Mutating a minibinder against a Photorhabdus spore coat protein U domain

The target is the spore coat protein U domain-containing protein from Photorhabdus.

Target sequence: MKGLRIWLMLPVLLLSGFNASAAYEECSLSDISIKSFKVNVVKYKWGDIDLKGAGTLLNKCNTPVGVQLKLSAYDSAGNAVLVDDFWPASINNIPPGEYDFSILSGTDGNEDMKTFKLIPISVKKWGS

Starting binder: QDLFQQFQIFSFKFKRYYENTTEGREVIAIMKQTSVEALFELYKQLKAADDDEEVMFELFFEYVARLNQ

Folding the sequences together gives this model.
């Protein structure tokens, strides 16, 4: 009979209660920060106006996670003139550490856009 | 550009196109309650059938509206 295995499991239960789970699995939105970013409004000679941007985020989680960002643009009066969200790594999980990205925009820029804000809004593990 | 990036651009344009009507805002609200995987699968199916943005907008609108059923 496997009486020795039962005895060995008791010490493991005592050790597993507080050691591993608190440090490794928790990934929340507060663990994602924007280290830096820059967005430029580029006006071409032919009249098109483009948004061009890049940034760096920090994943402080101990595990790779997908991150969704929100880009907001404001006019000189402080009115929001663009609000958009995107996944800078597409459907890929971002490893712990720094990650450089291009700012995805589905709209052309305009001259009213004076200031920009970029924040994390979601954390999701892809492929689970 | 990968296919999911194309979907993200499509989704942004879709929301800008429909946001100014009550019906459009209702569909956008359903969209926000729907998993990104389900919306991406729908996008892929519509794109494979007809890669025309205006047609895809109309169909995407109709299918998303029915998700609340």
């Amino acid at each position: 009979m496997k009486g020795l295995r039962i005895w060995l499991m008791l010490p493991v239960l005592l050790l597993s209660g507080f050691n591993a789970s608190a440090a490794y699995e928790e990934c929340s939105l507060s663990d994602i920060s924007i280290k830096s970013f820059k967005v430029n409004v580029v006006k071409y000679k032919w009249g098109d106006i483009d948004l061009k941007g890049a940034g760096t985020l920090l994943n402080k989680c101990n595990t790779p996670v997908g991150v969704q960002l929100k880009l907001s643009a404001y006019d000189s009066a402080g009115n929001a003139v663009l609000v958009d969200d995107f996944w800078p790594a597409s459907i890929n999980n971002i490893p712990p550490g720094e990650y450089d990205f291009s700012i995805l925009s589905g709209t052309d820029g305009n001259e009213d856009m004076k200031t920009f804000k970029l924040i994390p809004i979601s954390v999701k593990k892809w492929g689970s | 550009q990968d296919l999911f990036q194309q979907f993200q651009i499509f989704s942004f344009k879709f929301k800008r196109y429909y946001e100014n009507t009550t019906e459009g805002r209702e569909v956008i609200a359903i969209m926000k309650q729907t998993s990104v995987e389900a919306l991406f699968e729908l996008y892929k199916q519509l794109k494979a059938a007809d890669d025309d943005e205006e047609v895809m907008f109309e169909l995407f609108f109709e299918y998303v509206a029915r998700l609340n059923q």

All structures and effects described here are computed predictions of the interface, not measurements.

1. Does the binder mutation K15V loosen the hold on the target? Yes, the predicted hold is far weaker. In the starting design, our first template, K15 on helix 1 only grazes the target's D84, yet with valine the binder cannot be placed reliably. A positive charge near that aspartate may matter more than the faint contact suggests.

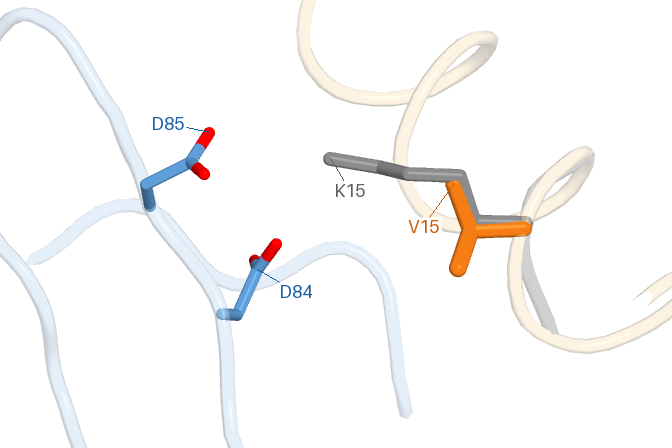
K15V laid onto the template's pose, with the old side chain gray, the new one orange, and target residues D84 and D85 blue. In every panel, a dashed line is a polar contact in that particular model; the description keeps to bonds found in a majority of the models.

2. What would you expect K13R/R16K to do to binding strength? Probably nothing: the prediction is about level, and the template stays. On helix 1, neither lysine nor arginine at position 13 has a lasting target partner, while position 16 gives up only a light touch on the target's V81 and L82. Both mutations preserve positive charge.

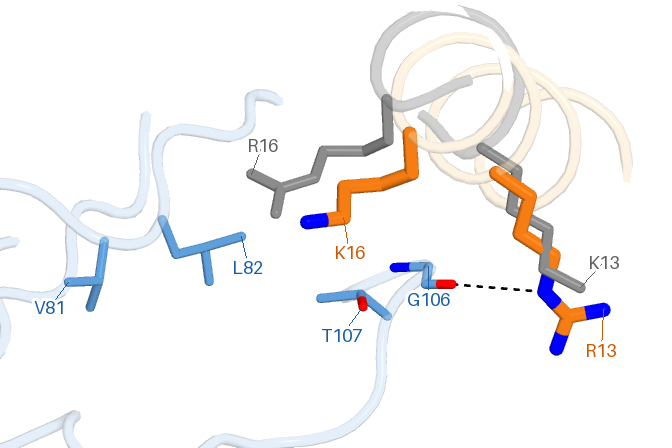
K13R/R16K with target residues V81, L82, G106 and T107.

3. Would the binder hold on more firmly with V36P? Yes, it is predicted to, and this candidate becomes the template. Valine and proline both rest against the target's W126 from helix 3, so the partner alone does not explain the gain. Proline's ring may fit the flat tryptophan well, or its restricted backbone may steady this part of the binder.

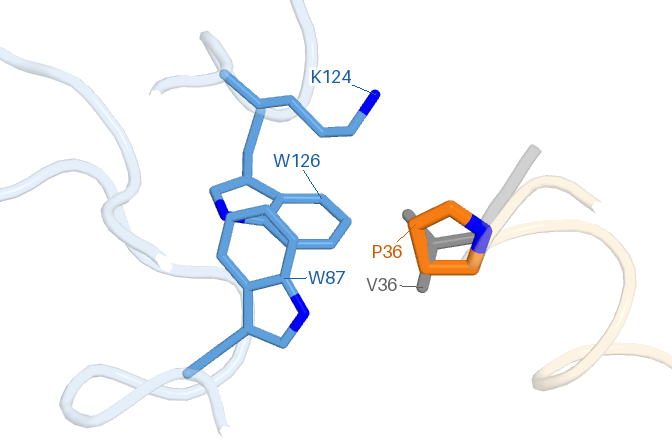
V36P with target residues W87, K124 and W126.

4. If we make K15L/P36A, do we lose affinity? Yes, predicted affinity falls steeply. In the template, K15 now forms a salt bridge with the target's D84, and P36 lies against the target's W126. The candidate has no dependable bound arrangement. Losing the charge is a plausible cause, given K15V, but the smaller side chain at position 36 may contribute.

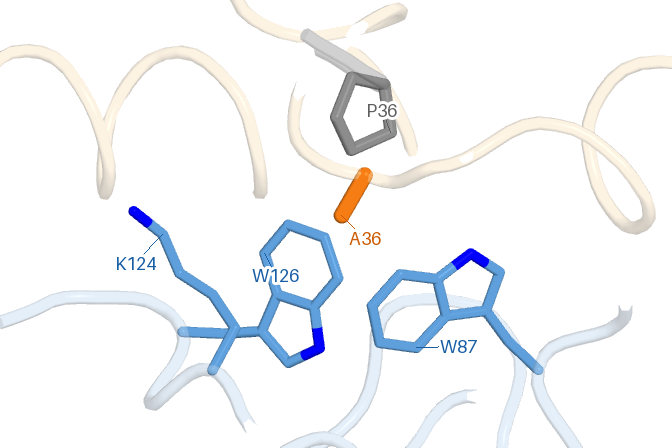
P36A with target residues W87, K124 and W126.

5. What verdict would you give K15G? Very unfavourable; modelled binding drops sharply. Glycine removes the side chain that pairs with the target's D84, and no convincing complex emerges. It can also destabilize a helix, but valine and leucine share its lack of charge, which makes charge the simpler explanation.

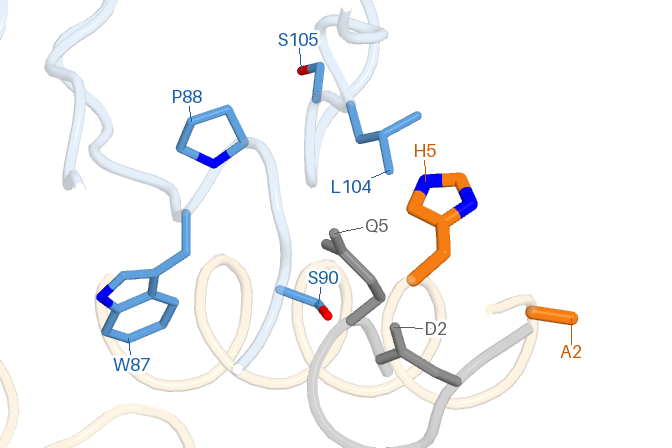
K15G laid onto the template's pose, with target residues D84 and D85.

6. Does D2A/Q5H reduce the binder's grip? Yes, the computed grip is weaker. The binder's loop residue D2 loses its hydrogen bond to the target's S90. On helix 1, position 5 trades glancing contacts with target P88 and S90 for packing against L104. The binder also shifts, and its Q8 leaves the target's F86. Either mutation could be responsible.

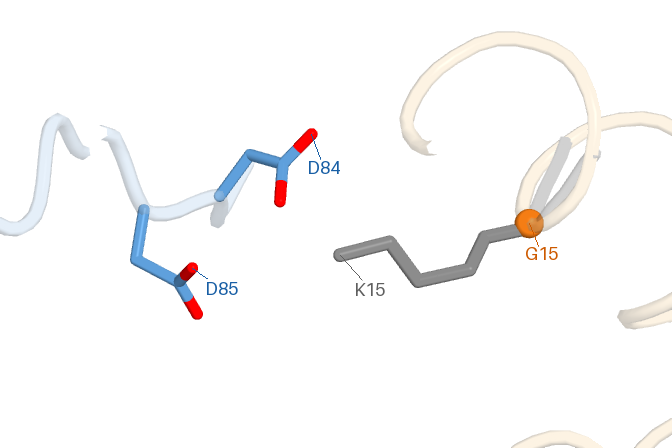
D2A/Q5H with target residues W87, P88, S90 and L104.

7. How would you expect Q5E to affect binding, if at all? It probably weakens it, according to the prediction. Like histidine, glutamate settles against the target's L104, whereas glutamine only skims P88 and S90. Gaining this contact helps neither candidate overall, and here a charged group may be poorly suited to its hydrophobic neighbour.

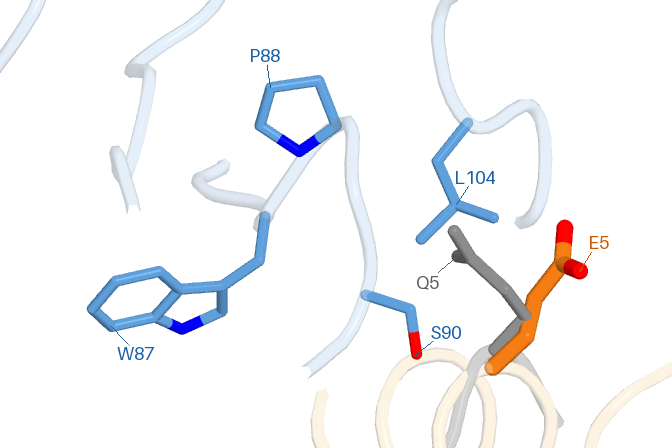
Q5E with target residues W87, P88, S90 and L104.

8. Would F4I/R16Y give a firmer hold? No, the predicted hold is much less firm. F4 on helix 1 nestles among the target's W87, S90, I91 and W126, while R16 has no regular partner in this template. With both replaced, the binder's placement becomes uncertain. Isoleucine may fill the aromatic patch poorly, though the effect cannot be separated from the loss of arginine's charge.

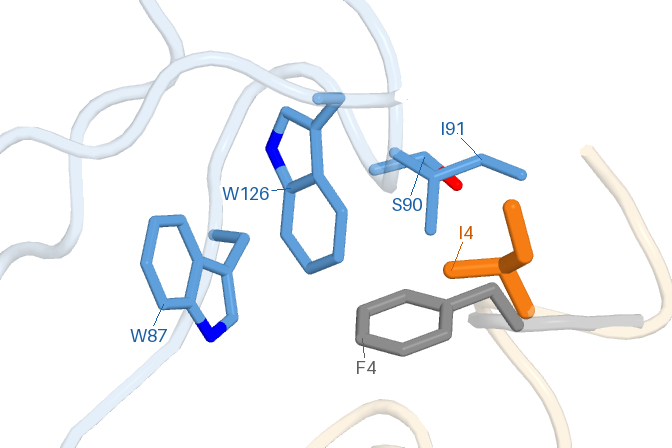
F4I laid onto the template's pose, with target residues W87, S90, I91 and W126.

9. Does making Q8E cost us affinity? Yes, computed affinity falls a long way. Q8 on helix 1 lies against the target's F86 and W87 and hydrogen-bonds to the W87 backbone; with glutamate, no trustworthy pose is found. The shape is similar, but glutamate lacks the amide's hydrogen-bond donor and would probably bury a charge beside aromatic rings.

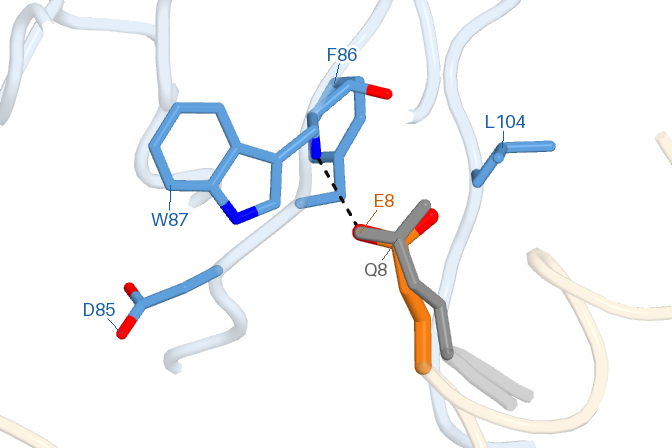
Q8E with target residues D85, F86, W87 and L104.

10. How would you judge F4Y/Q8V? Neutral; predicted binding is about flat, and the template is kept. The binder, however, sits differently. Position 4 keeps the target's W126, leaves W87 and S90, reaches G127 and hydrogen-bonds to the I91 backbone. Position 8 loses its hold on target F86 and W87 and merely brushes I91 and N92. The tyrosine's new contacts may offset those losses.

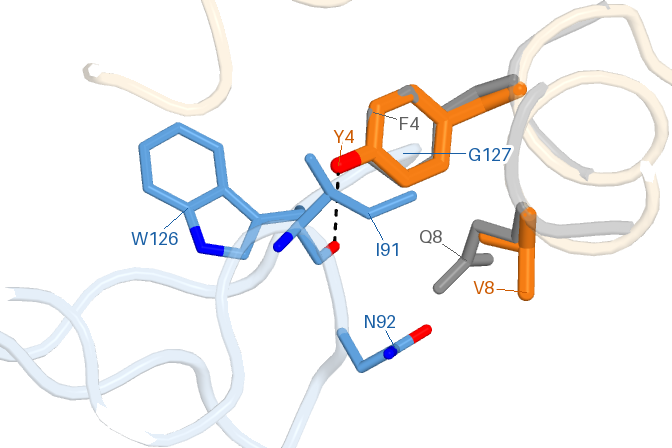
F4Y/Q8V with the old binder laid onto the new pose, beside target residues I91, N92, W126 and G127.

11. Does F12L/K13R weaken the hold on the target? No, the modelled hold becomes firmer, and both mutations enter the template. Position 12 on helix 1 stays against the target's D84 but exchanges L82 for G106. Position 13, previously without a partner, now lightly touches that same glycine. Leucine's closer involvement suggests it matters more, although this candidate does not isolate it.

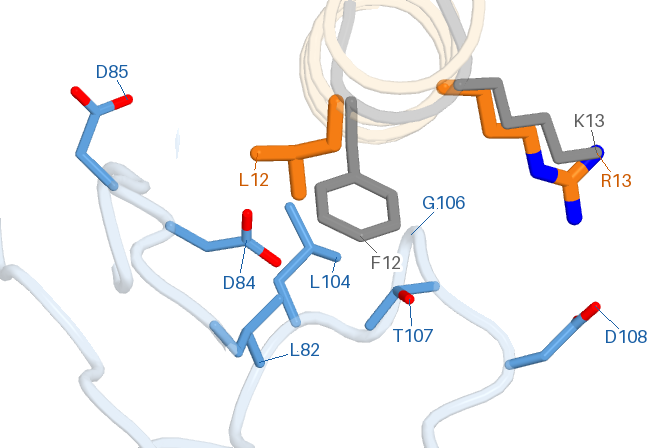
F12L/K13R with target residues L82, D84, L104 and G106.

12. What is R16G likely to do to binding strength? It is predicted to weaken it greatly. In the current template, R16 forms a salt bridge with the target's D84. Glycine makes no persistent contact, and the binder adopts another pose. Losing the charge pair and making helix 1 more flexible could both contribute.

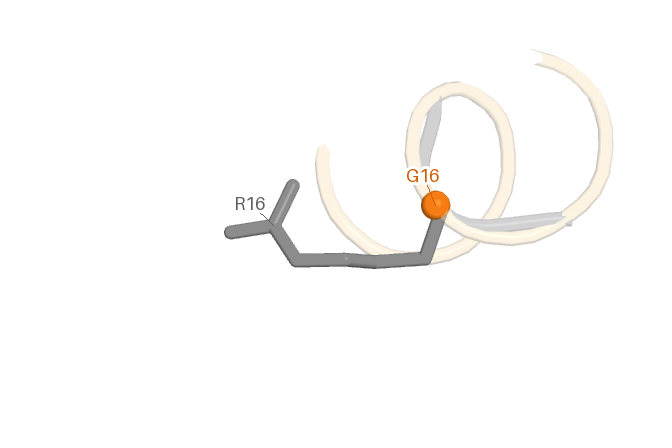
R16G with the old binder laid onto the new pose.

13. Would a binder carrying Q8W/L12D hold on more tightly? No, far less tightly in the prediction. The template's Q8 hydrogen-bonds to the backbone of target W87 and contacts W87 and L104, while its L12 meets target D84 and G106. The candidate finds no reliable pose. Tryptophan may be too bulky, and the new aspartate may be repelled by D84.

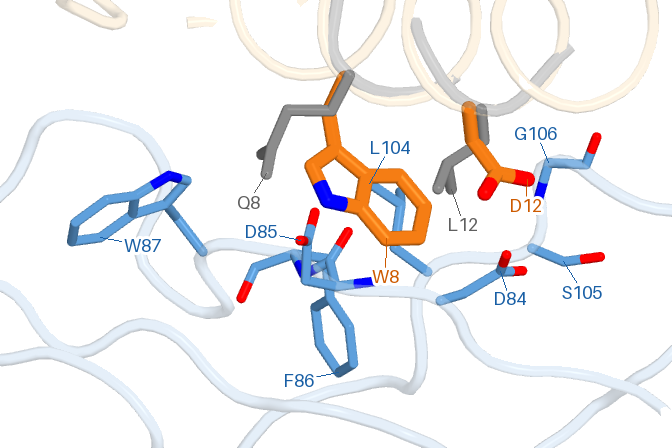
Q8W/L12D laid onto the template's pose, with target residues D84, F86, W87, L104 and G106.

14. If we introduce Q1M/L12M, does affinity suffer? No, predicted affinity rises, and the pair is carried forward. Where L12 meets the target's D84 and G106, M12 reaches D84, F86, L104 and S105. Its long, flexible side chain seems to follow this partly hydrophobic surface better. The binder's loop position 1 has no stable contact before or after, so M12 is the likelier contributor, though it is not tested alone.

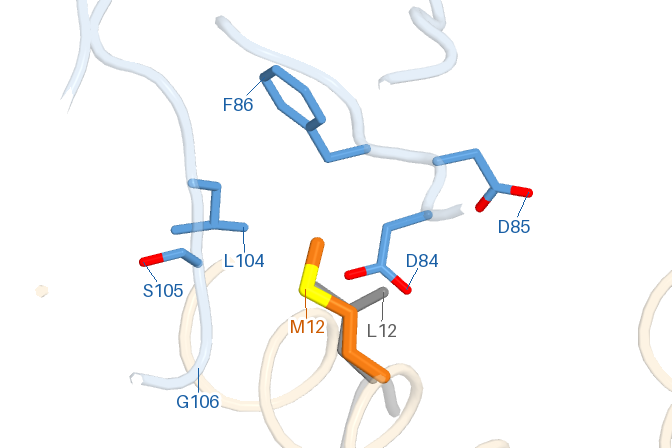
L12M with target residues D84, F86, L104, S105 and G106.

15. What is your verdict on R16E/E37D? Strongly unfavourable; computed binding plunges. The template's R16 pairs with target D84, while its E37 on helix 3 forms a salt bridge with target K124 and leans on W126. The candidate cannot be positioned with confidence. Glutamate at 16 would face a like charge, and the shorter aspartate at 37 may struggle to reach its partners.

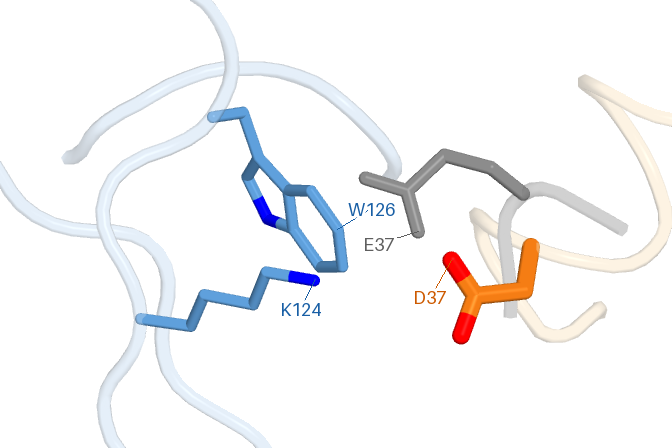
E37D with target residues K124 and W126.

16. Does R13K lessen the binder's hold? No, the predicted hold is essentially unaffected, and the template retains arginine. Either side chain only skims the target's G106, so this peripheral position appears to accept both positive residues.

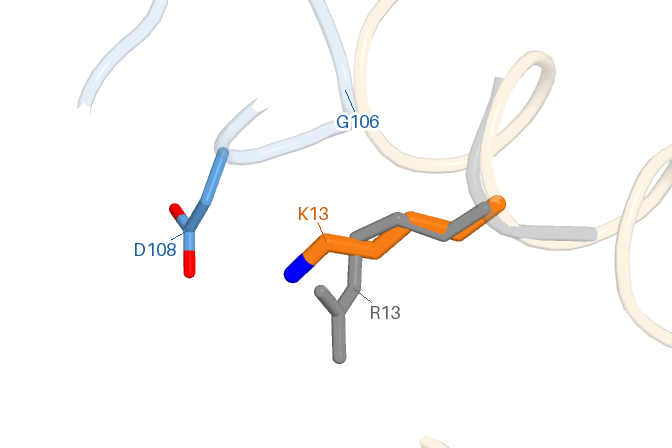
R13K with target residues G106 and D108.

17. What effect, if any, would you expect from R16K/E37S? Much weaker binding is predicted. K16 lies against the target's T107 instead of bridging to D84. S37 loses the salt bridge to target K124 and scarcely reaches W126, which also loses contact with the binder's P36. Lysine is tolerated at 16 in candidate 2, but that template has no bridge there to lose, so both mutations may matter here.

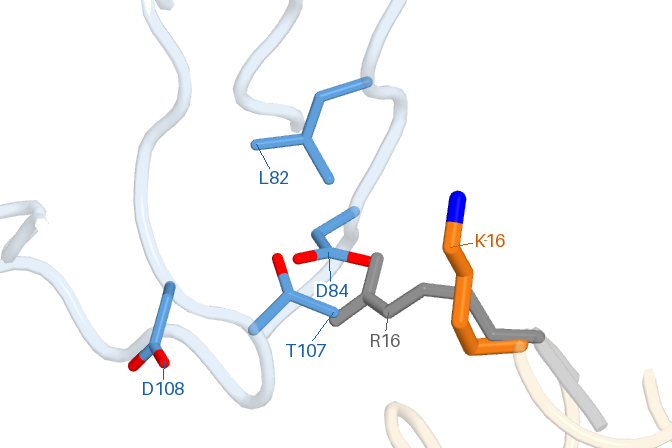
R16K with target residues L82, D84, T107 and D108.

18. Would K15Q make the hold firmer? No, the modelled hold is far looser. K15 only brushes the target's D85 in this template, but with glutamine the binder takes a different pose, its Q15 just reaching target S90. Glutamine is polar and suits a helix, so the result again points to the missing positive charge.

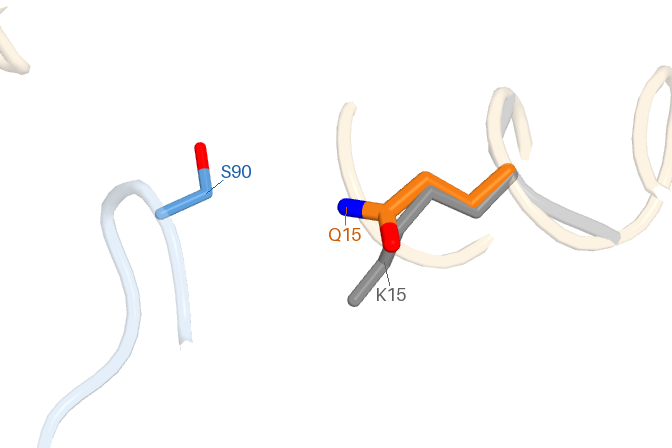
K15Q with the old binder laid onto the new pose, beside target residue S90.

The best design is candidate 14, which carries Q1M/F12M/K13R/V36P relative to the start. It is predicted to bind far better than the starting design, with a confidently modelled interface.

Its sequence: MDLFQQFQIFSMRFKRYYENTTEGREVIAIMKQTSPEALFELYKQLKAADDDEEVMFELFFEYVARLNQ

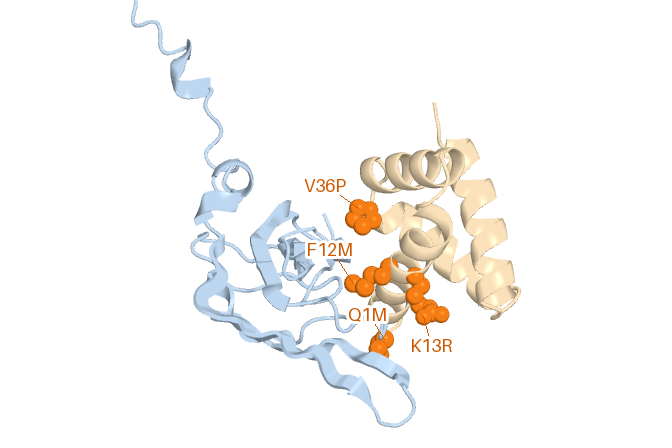
The whole final complex, with the target pale blue, the binder pale orange and the side chains that differ from the start as orange spheres.

What does this target want from a binder? Along helix 1, the predictions favour an aromatic residue at position 4 against the target's W87, I91 and W126, and glutamine at 8 to hydrogen-bond with the W87 backbone. They also favour hydrophobic packing around the target's L104, supplied by the binder's I9 and a flexible methionine at 12. In the preceding loop, D2 adds a hydrogen bond to target S90. On helix 3, proline at 36 suits the target's W126.

Matching charges complete the predicted interface: lysine at 15 and arginine at 16 near the target's D84 and D85, and glutamate at 37 opposite its K124. The predictions argue against removing the charge at binder position 15, even when its contacts look slight, and against glutamate at 5 or 8 and glycine at 16. Less certainly, because they occur only in pairs of mutations, they also discourage isoleucine at 4, tryptophan at 8, acidic residues at 12 or 16, and shorter side chains at 37.